Interviewer: Which surface does this minibinder cover on its target, a carbohydrate-binding protein from Actinomycetes?

The target is: MSQATVATNHTGFTGTGFVDYTNVAGSYVQFSVPVSAAGTYTLKFRYANGSTADRPMAISVNGGTPVTVSFPPTANWDTWATASITVSLTAGTDTVRATATGAAGGPNLDSLDVS

The starting binder is: LPKRRRYFIDGEPAPDDRPLVLTQAEIDRLFAELARPGYYFLVGPPDPATGTHVARYRRARVEED

Designer: It covers two strand edges. The binder's first strand pairs with target Asp110 to Val114, and its third with target Tyr28 to Gln30, while both place side chains against target Phe31. All structures and outcomes here are computed predictions, not laboratory measurements. Each mutant is built on the best design so far, the template.

Interviewer: What does p.Arg5Gly do?

Designer: Predicted affinity is lower. This first-strand position keeps its backbone bond to target Val114 but loses its packing and hydrogen bond with target Pro34. The neighbouring salt bridge from binder Arg4 to target Asp113 goes too.

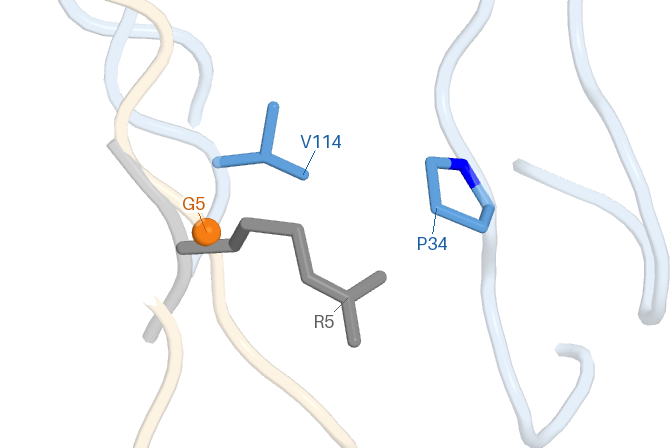
The p.Arg5Gly swap near target Pro34 and Val114, with the old side chain gray, the new orange and target residues blue. In every panel, a dashed line is a polar contact in that particular model; some don't hold up in repeat predictions, and the text doesn't count them.

Interviewer: And p.Val43Arg, in the third strand?

Designer: It is predicted to bind worse. Arginine adds a hydrogen bond to the backbone of target Gly26, but binder Pro45 comes away from target Gly26 and Ser27, which may outweigh that gain.

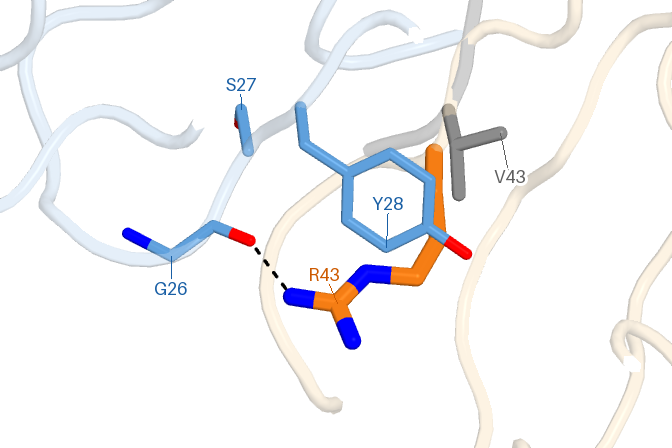
The p.Val43Arg swap beside target Gly26, Ser27 and Tyr28.

Interviewer: What about p.Tyr7Leu, p.Phe41Glu, p.Val43Ile and p.Val54Thr together?

Designer: Predicted affinity is far lower, and no reliable binding arrangement emerges. Binder Tyr7 normally rests against target Phe31, Val33, Leu112 and Val114. Leucine may cover that hydrophobic patch poorly, but any of these strand swaps could be responsible.

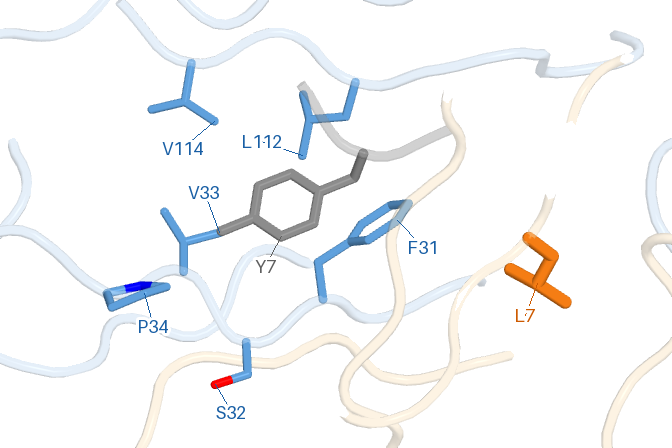
The p.Tyr7Leu swap, laid onto the template's pose, near target Phe31, Val33, Leu112 and Val114.

Interviewer: How does p.Tyr40Phe fare?

Designer: It is predicted to be tolerated, without gain, so the template stays. The third-strand ring keeps target Phe31 while losing target Val29, suggesting that its hydroxyl is dispensable.

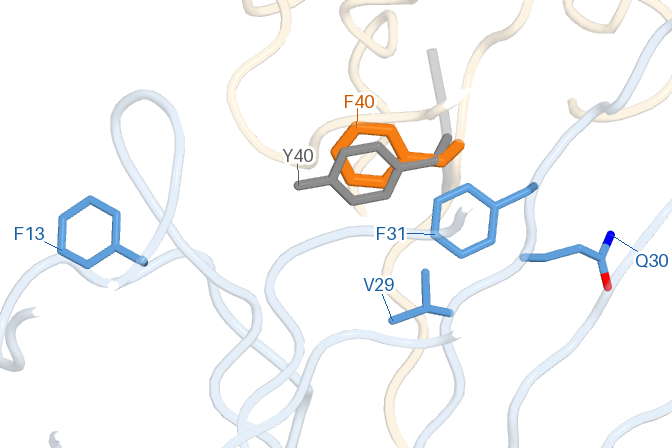
The p.Tyr40Phe swap with target Val29 and Phe31.

Interviewer: And p.Phe31Arg with p.Ala35Lys?

Designer: This is a much poorer predicted binder, with no dependable placement. The binder's own Phe31, on its helix, ordinarily lies across target Gln30 to Ser32 and Thr95. A charge may suit that site badly, although the loop lysine could also contribute.

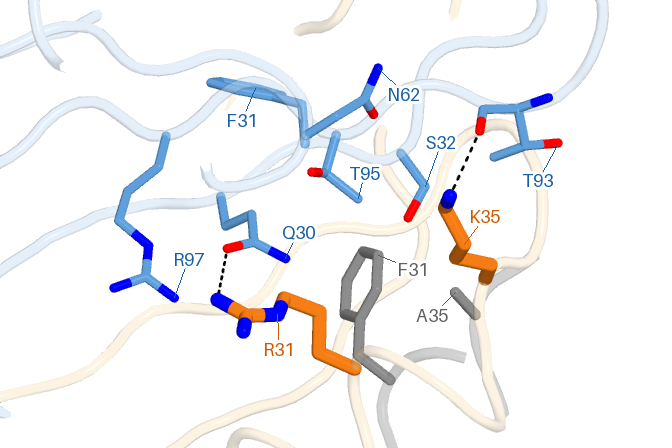
The p.Phe31Arg and p.Ala35Lys swaps near target Gln30, Ser32 and Thr95.

Interviewer: What comes of p.Arg6Lys, p.Tyr7Trp, p.Glu12Arg and p.Gly44Ser?

Designer: Predicted affinity is about the same, and none is kept. Tryptophan holds the hydrophobic patch and reaches target Pro34, so a larger aromatic seems to fit. Lysine adds target Ser111 and serine meets target Tyr21, but the binder shifts, and its fourth strand loses contacts with target Gln3.

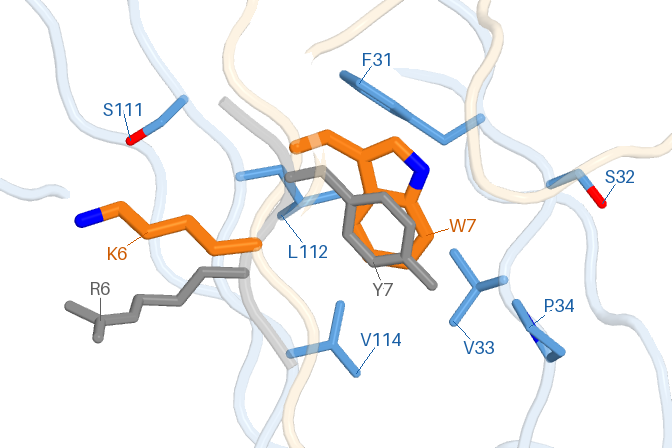
The p.Tyr7Trp and p.Arg6Lys swaps near target Phe31, Pro34 and Ser111.

Interviewer: How about p.Gly11Asn, p.Gln24Glu, p.Tyr40Phe and p.Arg56Tyr?

Designer: The modelled interaction is essentially unchanged, so the template stands. Asparagine reaches target Thr16, glutamate forms a salt bridge with target Arg97, phenylalanine adds target Val19, and tyrosine leans on target Gln3. Extra contacts need not raise predicted affinity.

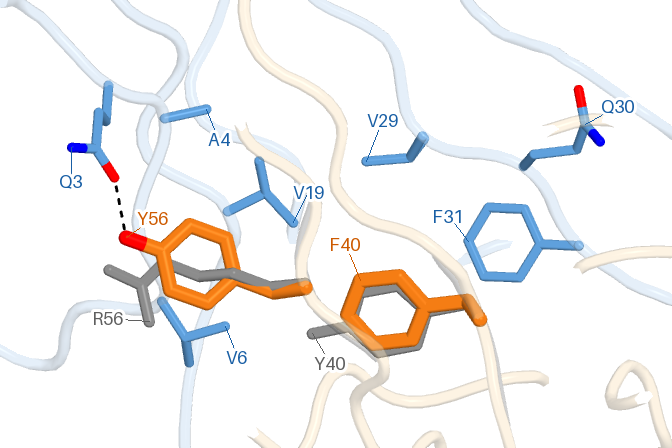
The p.Tyr40Phe and p.Arg56Tyr swaps with target Gln3, Val19 and Phe31.

Interviewer: And p.Ile27Val, p.Val43Leu, p.Pro45Val and p.Arg58Glu?

Designer: Together they are predicted to be severely damaging, leaving the binder's position uncertain. In the template, binder Pro45 nestles against target Val24, Gly26 and Ser27, and binder Val43 against target Tyr28. Disturbing that close fit is plausible, but no swap is isolated.

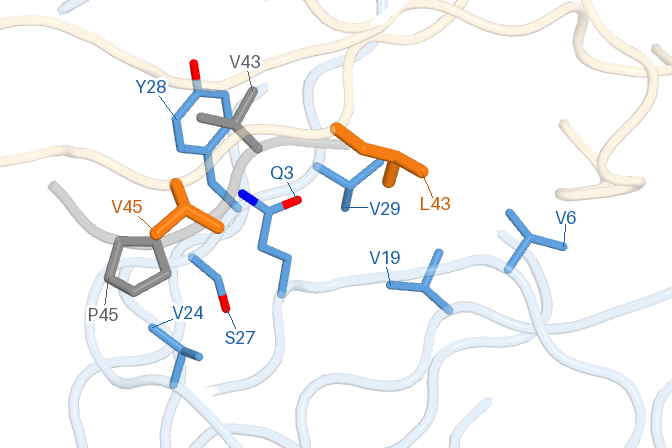
The p.Pro45Val and p.Val43Leu swaps near target Val24, Ser27 and Tyr28.

Interviewer: What does p.His53Arg do in the fourth strand?

Designer: Predicted affinity is higher, and this mutant becomes the template. Histidine has no lasting contact, whereas the longer arginine donates a hydrogen bond to the backbone of target Gly26. Binder Arg6 also gains a salt bridge with target Asp113, though binder Arg56 loses its bond to target Gln3.

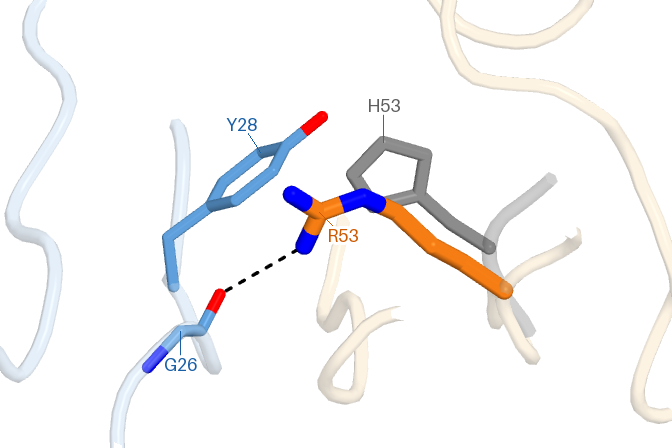
The p.His53Arg swap beside target Gly26 and Tyr28.

Interviewer: And p.Arg56Tyr alone?

Designer: The modelled interaction gets weaker. Either side chain only grazes target Gln3, so local contacts don't explain it. Elsewhere, binder Phe31 loses target Ser32.

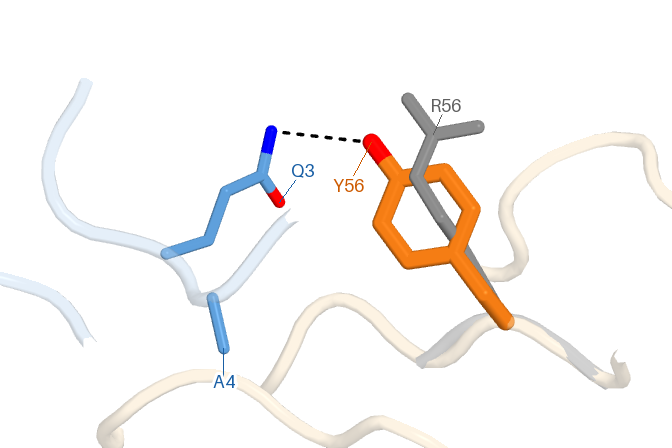
The p.Arg56Tyr swap near target Gln3 and Ala4.

Interviewer: What about p.Tyr39Pro?

Designer: It is a poorer predicted binder, despite a new backbone hydrogen bond with target Ser32, which tyrosine only brushes. Proline restricts the backbone and may strain the binder's third strand.

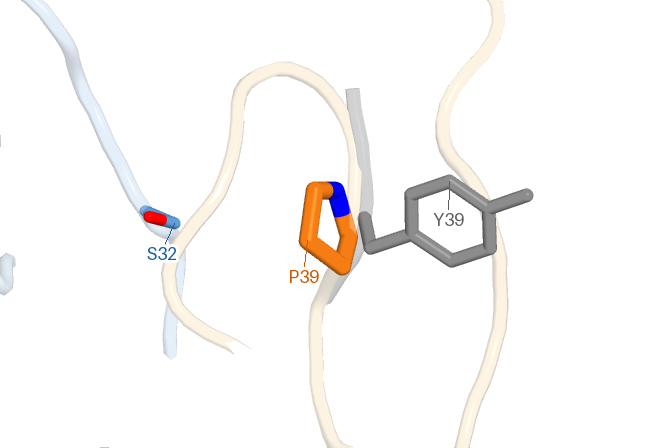
The p.Tyr39Pro swap beside target Ser32.

Interviewer: How does p.Val43Trp fare?

Designer: It is predicted to bind far worse, with no trustworthy docking. Valine favors strands and fits against target Tyr28 while their backbones pair. The bulky indole probably crowds that junction.

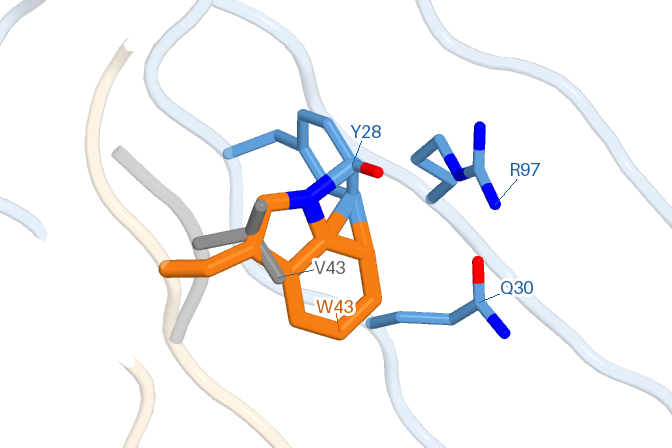
The p.Val43Trp swap with target Tyr28, Gln30 and Arg97.

Interviewer: And p.Gly11Asn with p.Phe41Leu?

Designer: The modelled interaction gets stronger, and both enter the template. Where glycine offers little, the loop asparagine lies against target Val6 and Thr16, with a backbone hydrogen bond to the latter. Leucine preserves the pairing with target Gln30. Neither is tested alone, so the credit stays undivided.

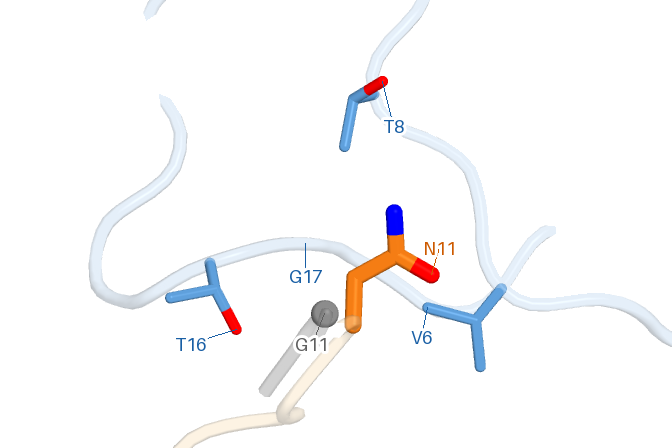
The p.Gly11Asn swap near target Val6, Thr8 and Thr16.

Interviewer: What does p.Arg6Pro do?

Designer: It is predicted to be damaging. Packing against target Asp113 fades, and proline may distort the first strand. Farther away, binder Pro45 trades target Ser2, Thr22 and Val24 for Ser27.

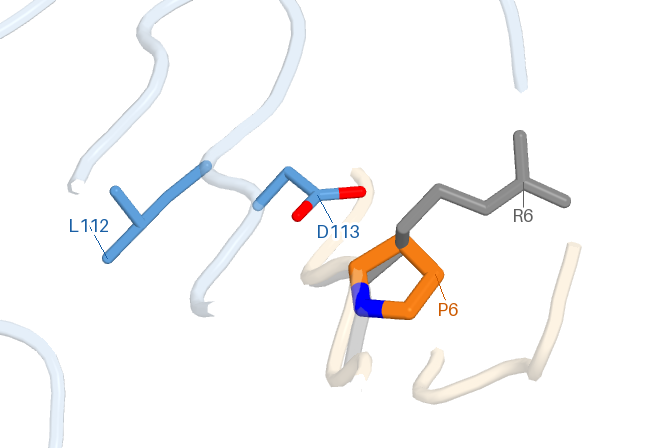
The p.Arg6Pro swap beside target Leu112 and Asp113.

Interviewer: And p.Arg53Thr?

Designer: Predicted affinity is much lower. The hydrogen bond to target Gly26 and the packing against target Tyr28 both vanish. Threonine, like histidine, apparently lacks the reach.

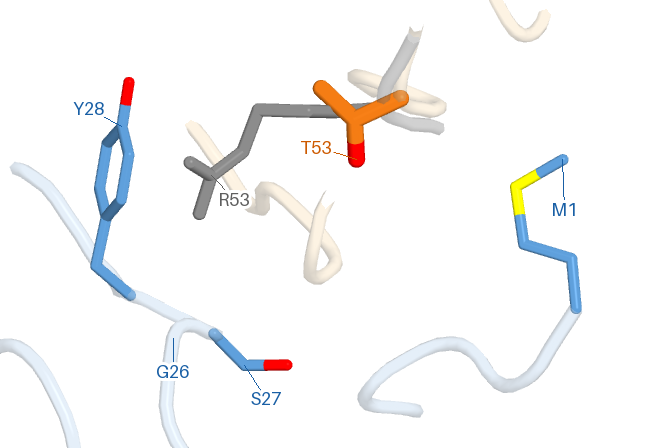
The p.Arg53Thr swap near target Gly26 and Tyr28.

Interviewer: What comes of p.Lys3Ser, p.Gln24Ile, p.Val43Gln and p.Gly44Leu?

Designer: This mutant is predicted to bind much worse and cannot be placed with confidence. Isoleucine cannot make binder Gln24's hydrogen bond to target Tyr28, leucine adds bulk to a loop near the target, and binder Val43 changes again. Their effects cannot be separated.

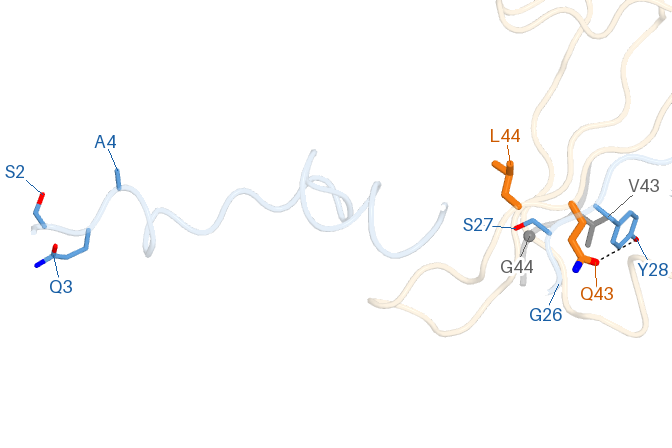
The p.Val43Gln and p.Gly44Leu swaps near target Gln3, Gly26 and Tyr28.

Interviewer: How about p.Arg58Lys?

Designer: Predicted affinity holds roughly steady, and arginine stays. Lysine makes fuller contact with target Val6, but either long, positive side chain seems to serve at this fourth-strand position.

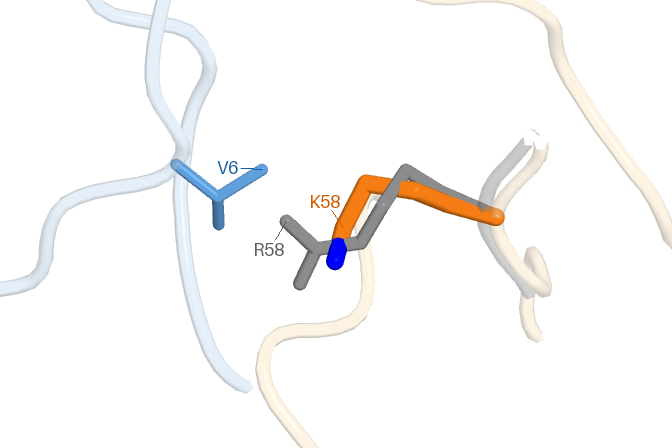
The p.Arg58Lys swap beside target Val6.

Interviewer: And p.Asp10Thr, p.Gln24Asp, p.Ala35Gly and p.Tyr40Phe?

Designer: This is a better predicted binder, and all are kept. Phenylalanine adds target Val19 to its hydrophobic neighbours. Threonine gives up aspartate's hydrogen bond to target Thr16, while binder Ile9 gains a backbone bond there. Binder position 24 lets go of target Tyr28, and position 35 still only skims target Ser32. Since p.Tyr40Phe alone is neutral in an earlier template, the gain probably involves the other swaps.

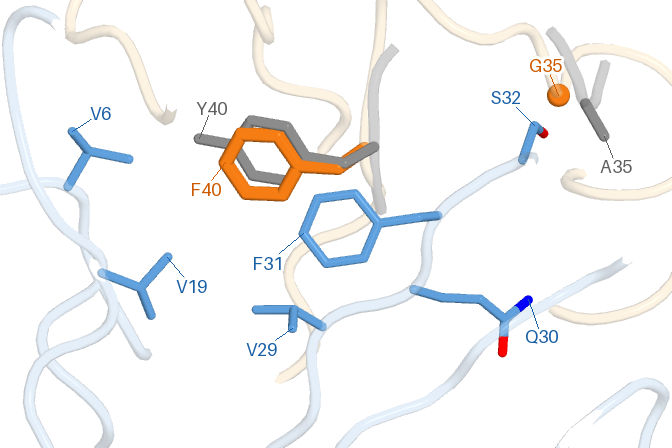
The p.Tyr40Phe and p.Ala35Gly swaps near target Val19, Val29, Phe31 and Ser32.

Interviewer: Which design is best overall?

Designer: That last mutant, with a confidently modelled interface and far higher predicted affinity than the start. It carries p.Asp10Thr, p.Gly11Asn, p.Gln24Asp, p.Ala35Gly, p.Tyr40Phe, p.Phe41Leu and p.His53Arg.

Its sequence is: LPKRRRYFITNEPAPDDRPLVLTDAEIDRLFAELGRPGYFLLVGPPDPATGTRVARYRRARVEED

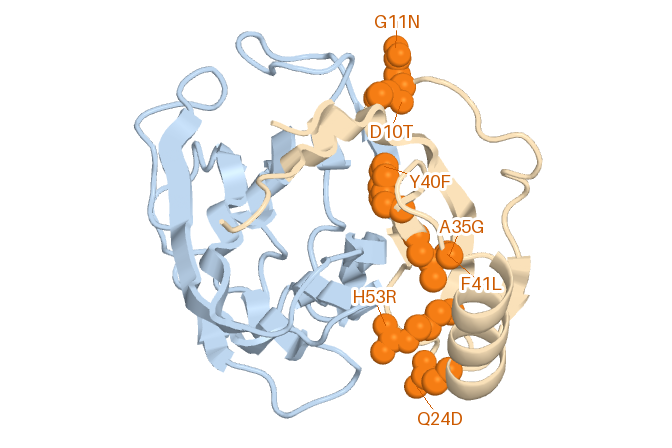
The whole final complex, with the target pale blue, the binder pale orange and side chains that differ from the start as orange spheres.

Interviewer: So what does this target want from a binder?

Designer: The predictions favor backbone pairing along both strand edges, through binder positions 5, 7 and 9 on one side and 41 and 43 on the other. Around target Phe31 they favor hydrophobic binder side chains: aromatics at 7, 31 and 40, and isoleucine at 9. At the margins, binder Arg5 and Arg53 supply long hydrogen-bond donors to the target backbone, binder Arg4 pairs with target Asp113, and binder Asn11 meets target Thr16.

They also favor keeping compact Val43 in the binder, since every mutant replacing it has lower predicted affinity. They disfavor proline at binder positions 6 and 39, and short side chains at 5 and 53.